# Tuning a minibinder on the helical face of a DinB-like protein

The surface our binder covers is mostly helical. It belongs to a DinB-like domain-containing protein from Chitinophaga, and combines exposed hydrophobic side chains, a scattering of charged ones and the chain's C-terminal tail. The binder is a three-helix miniprotein of 65 residues.

Target sequence: MEQIILPFSLDKRLRVQHLALGEIIEPVSQQQLQTEVRPGKWTAFENAAHLAAFHDVYKKRIERMLQENAPAFEPYVWQQDAIFANFKGMTKEALLDRYVDDRNALLALVDGISEEDLQRTGVHGVYGRFTIVQWLEMFVLHEAHHLFTIFQLIHVRPA

Starting binder: MTAREEFFDYLAAQGYAVDDLSEEERERLYESFQRLLRRVFGSEEGEYSFEEFDEYVNRYAEMMQ

Predicted structure:
């Protein structure tokens, strides 16, 4: 019987929220996803690629919190993220497959964390010290933000 | 103001052309938004307000760089 370590709501969202991306973008062509909707802002596809690449960011943050005492994390800088740059060049189908695979890897990492180690912390450069549980809450919130952004870019047009 | 009215007011405030949508298009868009919210809140039940979603997402926005 699998042990439930995370708060129930967070555990549920972590396991199902990512499925929304495929649901939102699957009926939409690659060309439409890559169309600039708002001048100077990321396309729907760039937002999706960012979400997919962000799995590596969070997996590494969690690994460091397990290995180091309260490590400090630099702000994420998308311009320096080679994984994001690579993902922007993928097809929708390849990106979705990678997104799901990387989520499963993150879940496997999280499932292996002991109850004691969930209390380990990392320091956000602006907002202070957070436990692994709180970092995972921030992860799902960041994802929800971009999912809603993608939803808007797909379904409505600028006035 | 209803949750539905708040949702469309938010989109208009973001600069999206929502006034041109037919009532059928608005209903389908709102239903699609509710499906997204169910994933975000981890629930298979109920209608979720835009206020609940906005509060949830805005707390996150303050935490990210």
């Amino acid at each position: 019987m699998e042990q439930i370590i995370l708060p129930f709501s967070l555990d549920k969202r972590l396991r199902v929220q990512h499925l929304a991306l495929g649901e939102i973008i699957e009926p939409v062509s690659q060309q439409q996803l890559q169309t600039e909707v708002r001048p100077g802002k990321w396309t729907a596809f760039e937002n999706a690629a960012h979400l997919a690449a962000f799995h590596d960011v969070y997996k590494k943050r969690i690994e460091r919190m397990l290995q180091e005492n309260a490590p400090a994390f630099e702000p994420y800088v998308w311009q320096q993220d080679a994984i994001f740059a690579n993902f922007k060049g993928m097809t929708k189908e390849a990106l979705l497959d990678r997104y799901v695979d990387d989520r499963n890897a993150l879940l496997a990492l999280v499932d292996g964390i002991s109850e004691e180690d969930l209390q380990r912390t990392g320091v956000h450069g602006v907002y202070g010290r957070f436990t692994i549980v709180q970092w995972l809450e921030m992860f799902v919130l960041h994802e929800a933000h971009h999912l809603f952004t993608i939803f808007q870019l797909i379904h409505v047009r600028p006035a | 103001m209803t949750a539905r009215e708040e949702f469309f007011d938010y989109l208009a405030a973001q600069g999206y052309a929502v006034d041109d949508l037919s009532e059928e298009e608005r209903e389908r868009l709102y239903e699609s938004f509710q499906r997204l919210l169910r994933r975000v809140f981890g629930s298979e039940e109920g209608e979720y307000s835009f206020e609940e979603f906005d509060e949830y997402v805005n707390r996150y926005a303050e935490m990210m760089q």

Every structure and binding effect here comes from computation, with nothing measured. Each mutant is made from the best design so far and compared with it, and changes always refer to binder residues.

## 1. S32P + V40L

In the binder's second helix, S32 rests on the target's F151 and V40 on its A144. Does predicted binding rise after S32P + V40L?

No, it falls, and the pair is dropped. The mutant has no reliably modelled position on the target, so there are no new contacts to read. Proline lacks the backbone NH that a helix needs, which makes it a suspect, but the larger leucine could also contribute.

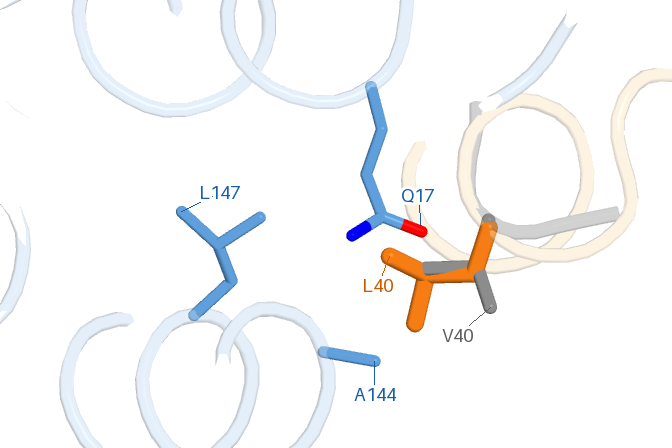
V40L near the target's Q17, A144 and L147, with the old side chain in gray, the new one in orange and target residues in blue. The close-ups each come from a single predicted structure, whose polar contacts are dashed; the text counts only contacts that most of the models share.

## 2. Y16W

Y16, in the loop after the first helix, lies against the target's R38, Q152, V156 and R157. Would Y16->W make the modelled binding worse or better?

Far better, and this becomes the best design so far. Tryptophan keeps all those neighbours, adds the target's V37, L153 and P158, and hydrogen-bonds to Q152. Its larger ring system probably fills the space beside the target's tail more completely, while offering an NH for polar contact.

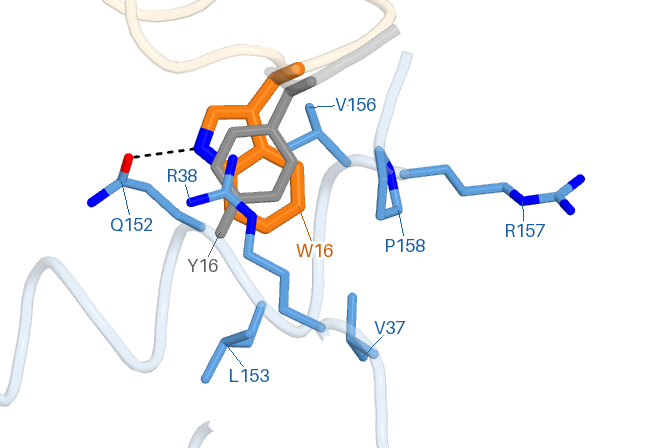
Y16W among the target's V37, R38, Q152, L153, V156, R157 and P158.

## 3. R39L

R39, in the second helix, lies along the target's L19 and A20 and forms a salt bridge with E23. How does computed binding respond to R39->L?

It is impaired, so arginine stays. Leucine touches A20 and E23 but loses L19 and cannot pair with the acid's charge. The binder's L36 also loses the target's L147. This site seems to suit a long side chain with a positive tip.

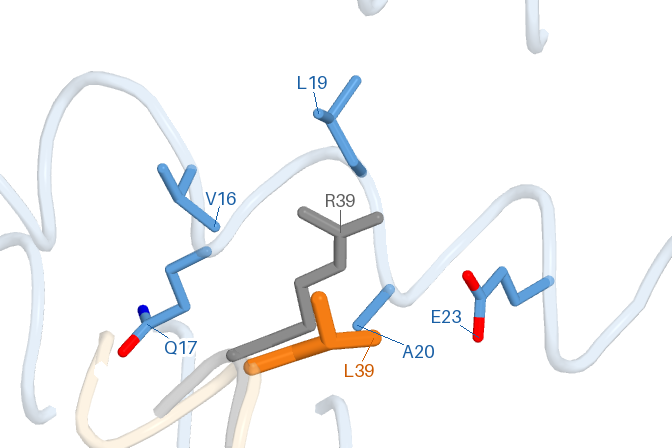
R39L beside the target's V16, Q17, L19, A20 and E23.

## 4. G42K

G42, in the loop after the second helix, makes a backbone hydrogen bond to the target's K12. What is the verdict on G42->K?

Neutral in the prediction, and glycine is retained. The backbone bond moves to the target's S9, and the lysine rests against S9 and R13. Any benefit may be offset by placing a positive charge beside an already positive patch.

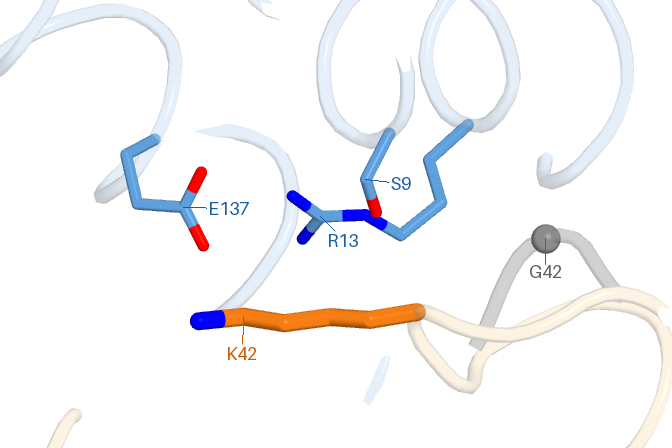
G42K near the target's S9, R13 and E137, with the old binder laid onto the new pose.

## 5. F53W + R59H

In the third helix, F53 sits on the target's F148, while R59 has no lasting contact with the target. Is binding predicted to rise after F53W + R59H?

No, it falls, and neither change is kept. Tryptophan holds F148 and also reaches the target's A144, while histidine makes no consistent contact. The added packing does not explain the decline. A bulkier ring might strain the binder, or losing arginine might weaken its helix, but this pair cannot separate the two.

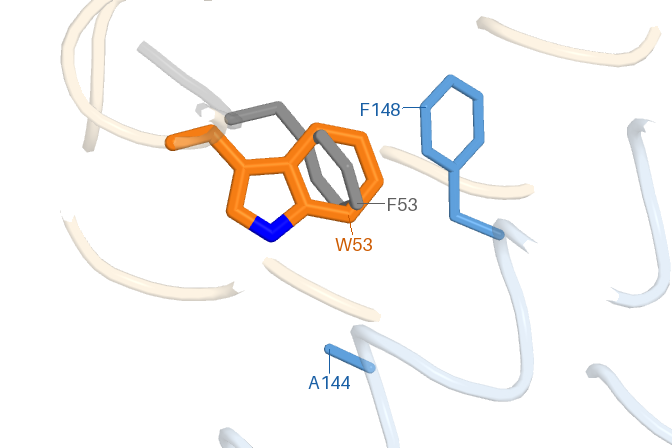
F53W next to the target's A144 and F148.

## 6. S32A + N58L

S32 touches the target's F151, and N58, in the third helix, has no regular partner on the target. Would S32A + N58L be expected to worsen binding or improve it?

Improve it, and both changes join W16 in the best design so far. Alanine still meets F151, and leucine now lies against the target's F148. Elsewhere, the binder's Y56 gains a hydrogen bond to E137, and its V57 picks up L141 and A144.

Both changes swap a polar residue for a nonpolar, helix-friendly one beside an aromatic ring. That plausibly explains the gain, though neither can be credited alone.

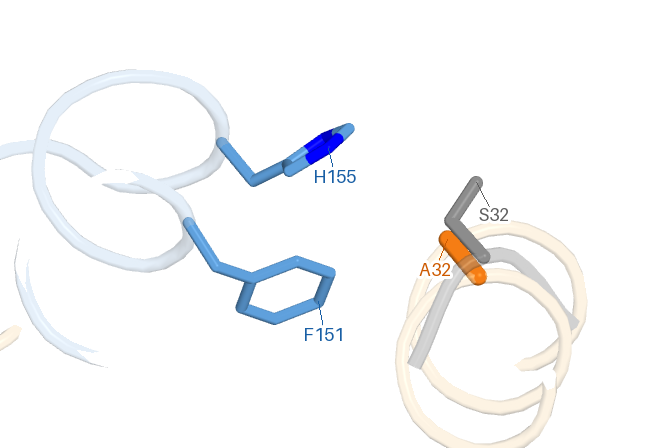
S32A beside the target's F151 and H155.

## 7. V40I

V40, late in the second helix, sits against the target's A144. What does V40->I do to modelled binding?

It leaves it about unchanged, so valine remains. Isoleucine meets the same alanine, and a few contacts elsewhere lapse, including the binder's F50 with the target's F148. There appears to be room for an extra carbon, but no reward for it.

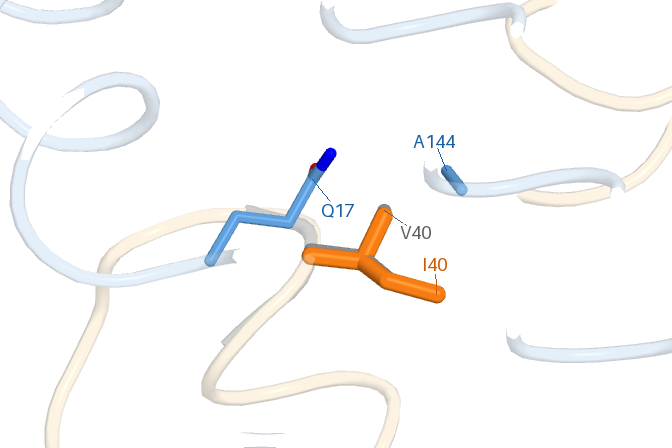
V40I near the target's Q17 and A144.

## 8. L11V

L11, in the first helix, leans on the target's Q152. How does L11->V fare?

It is predicted to be strongly detrimental and is discarded. Valine loses Q152 and only grazes the target's V156. The binder's F7 and L58 both come off the target's F148, and its V57 leaves L141. Leucine's reach probably helps seat the whole bundle, and valine is also less suited to a helix.

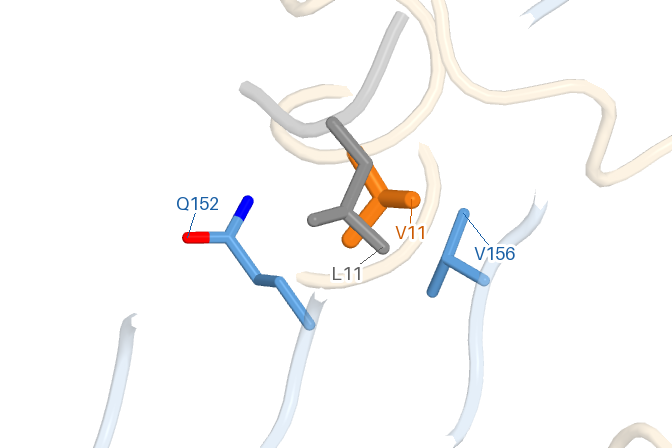
L11V near the target's Q152 and V156.

## 9. A32Y

A32, in the second helix, faces the target's F151. Does computed binding go up after A32->Y?

No, it drops sharply, and alanine stays. Tyrosine touches both F151 and the target's H155, yet the extra contact is no help. A likely reading is that the helix sits close to the target here, leaving little room for a large ring.

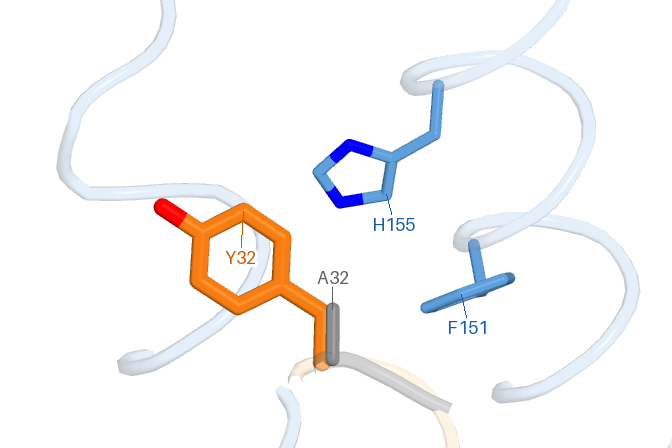
A32Y against the target's F151 and H155.

## 10. A17K

A17, in the first loop, makes a backbone-to-backbone hydrogen bond with the target's R157 and touches A159. Would A17->K make predicted binding worse or better?

Neither, and the change is not adopted. Lysine preserves both contacts. Since the hydrogen bond uses only main-chain atoms, the side chain probably matters little.

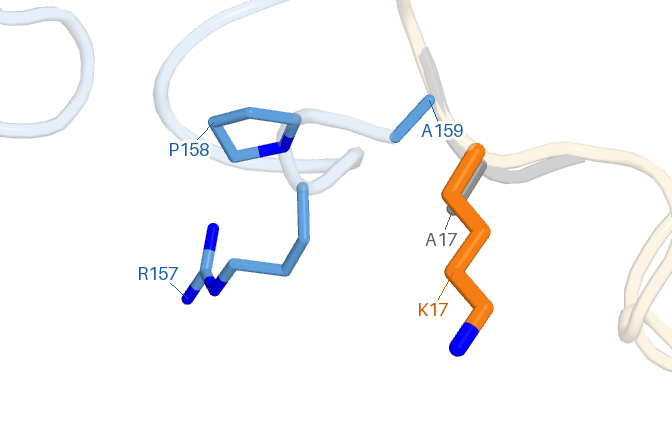
A17K alongside the target's R157, P158 and A159.

## 11. A17E + A61K

A17 again starts out paired with the target's R157 and touching A159, while A61, in the third helix, touches the target's H145. What is the expected effect of A17E + A61K on binding?

Essentially none, and both alanines stay. Glutamate keeps the backbone bond and the A159 contact, and lysine still meets H145. Position 17 seems to accept either charge, although opposing effects within this pair cannot be excluded.

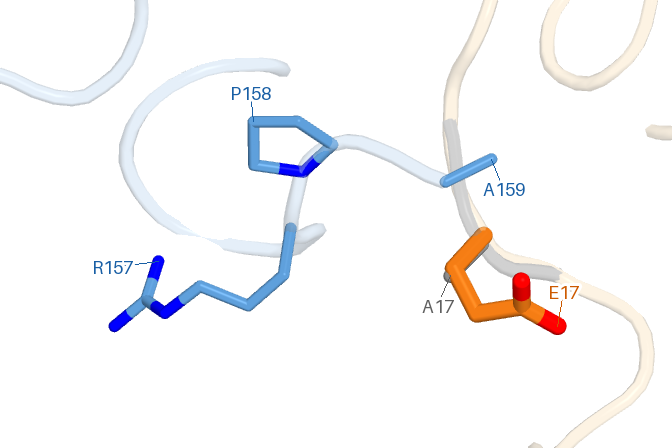
A17E alongside the target's R157, P158 and A159.

## 12. F50V

F50, in the third helix, is among the binder residues gathered around the target's F148. What is the call on F50->V?

The computed effect is neutral, so phenylalanine remains. Valine makes no persistent contact with the target, and the binder's F7 also loses F148. Other side chains still cover that ring, which may be why this contact is dispensable.

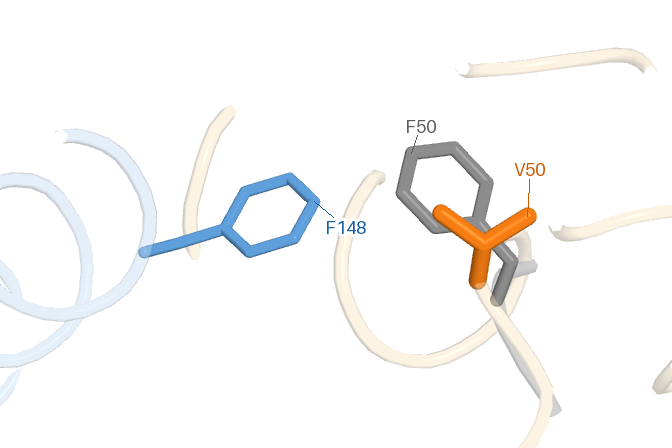
F50V near the target's F148.

## 13. G42D

In the best design so far, loop residue G42 only brushes the target's K12, R13 and V16. Does modelled binding rise after G42->D?

No, it falls, and the change is set aside. Aspartate lies against K12 and R13 and forms a salt bridge with K12, while the binder's V57 loses the target's L141. The new charge pair does not account for the result. An exposed salt bridge may be worth too little to pay for disturbing a glycine turn.

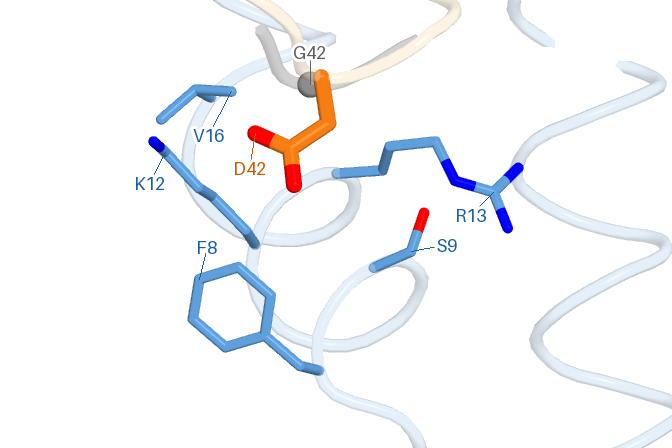
G42D near the target's F8, S9, K12, R13 and V16.

## 14. L29I

L29, in the second helix, rests on the target's F151 and H155. Would L29->I be worse or better for predicted binding?

Better, and it is carried into the best design so far. Isoleucine touches the same residues, but contacts shift along the third helix. The binder's Y56 trades the target's E137 and L141 for L6, its Y60 gains I4, and its V57 loses H145. The different branching may reseat the bundle, though the local contacts offer no clear explanation.

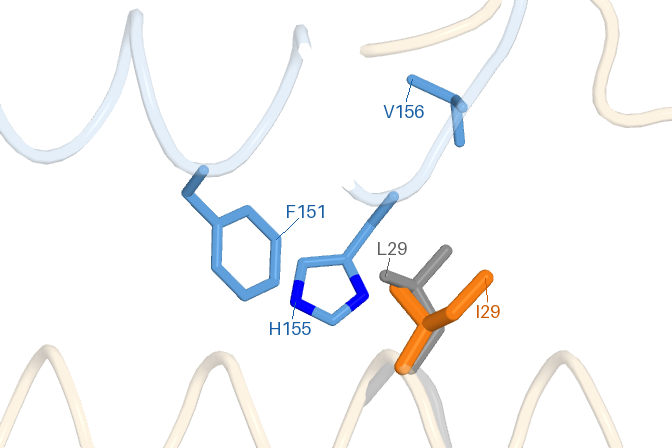
L29I beside the target's F151, H155 and V156.

## 15. G42Q

G42 still makes only glancing contact with the target's K12, R13 and V16. How does G42->Q affect expected binding?

It impairs it, so glycine stays. Glutamine settles against all three, but the binder's V40 loses a backbone hydrogen bond to R13, its L36 loses F151 and its Y56 loses L6. Side chains here may gain local contact at the expense of loop geometry, a trade that at best broke even with lysine.

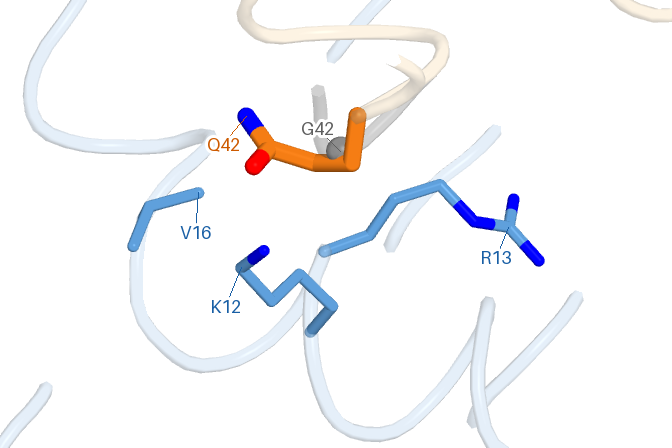
G42Q against the target's K12, R13 and V16.

## 16. R39V

R39 now stretches across the target's V16, L19 and A20 and keeps its salt bridge with E23. What is the verdict on R39->V?

Strongly detrimental in the prediction, and it is rejected. Valine touches only the target's Q17 and A20. Like leucine, it gives up the salt bridge, and being shorter it does not reach E23 at all. Both length and charge probably count.

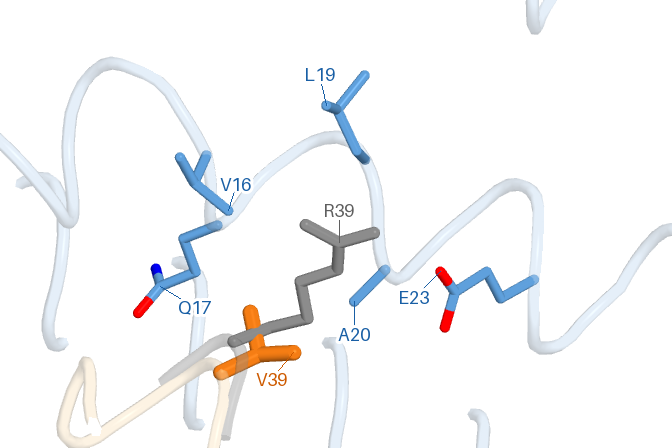
R39V beside the target's V16, Q17, L19, A20 and E23.

## What this target wants from a binder

The best design overall is mutant 14, which carries Y16W + L29I + S32A + N58L. Its interface is modelled with confidence, and it is predicted to bind far better than the start.

Final binder: MTAREEFFDYLAAQGWAVDDLSEEERERIYEAFQRLLRRVFGSEEGEYSFEEFDEYVLRYAEMMQ

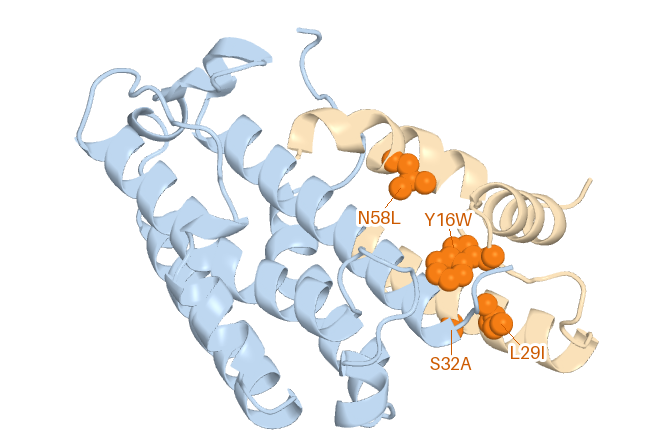
The final complex, with the target in pale blue, the binder in pale orange and side chains that differ from the start as orange spheres.

The predictions favor nonpolar cover over the target's F148 and F151, supplied by binder residues including F7, Y10, I29, F33, L36, F53 and L58. Position 32 does best small, with alanine succeeding alongside L58. Near the target's tail, they favor tryptophan at binder position 16, which brought the largest gain, and leucine at 11 to reach Q152. On the other flank, binder position 39 needs a long, positive side chain to pair with the target's E23.

Binder position 17 works through its backbone and tolerates either charge, while 40 accepts isoleucine and 50 accepts valine. The predictions argue against shortening L11, replacing R39 with an aliphatic residue, or putting a large ring, and probably proline, at 32. Glycine is best left at 42, where added contacts never brought a predicted gain.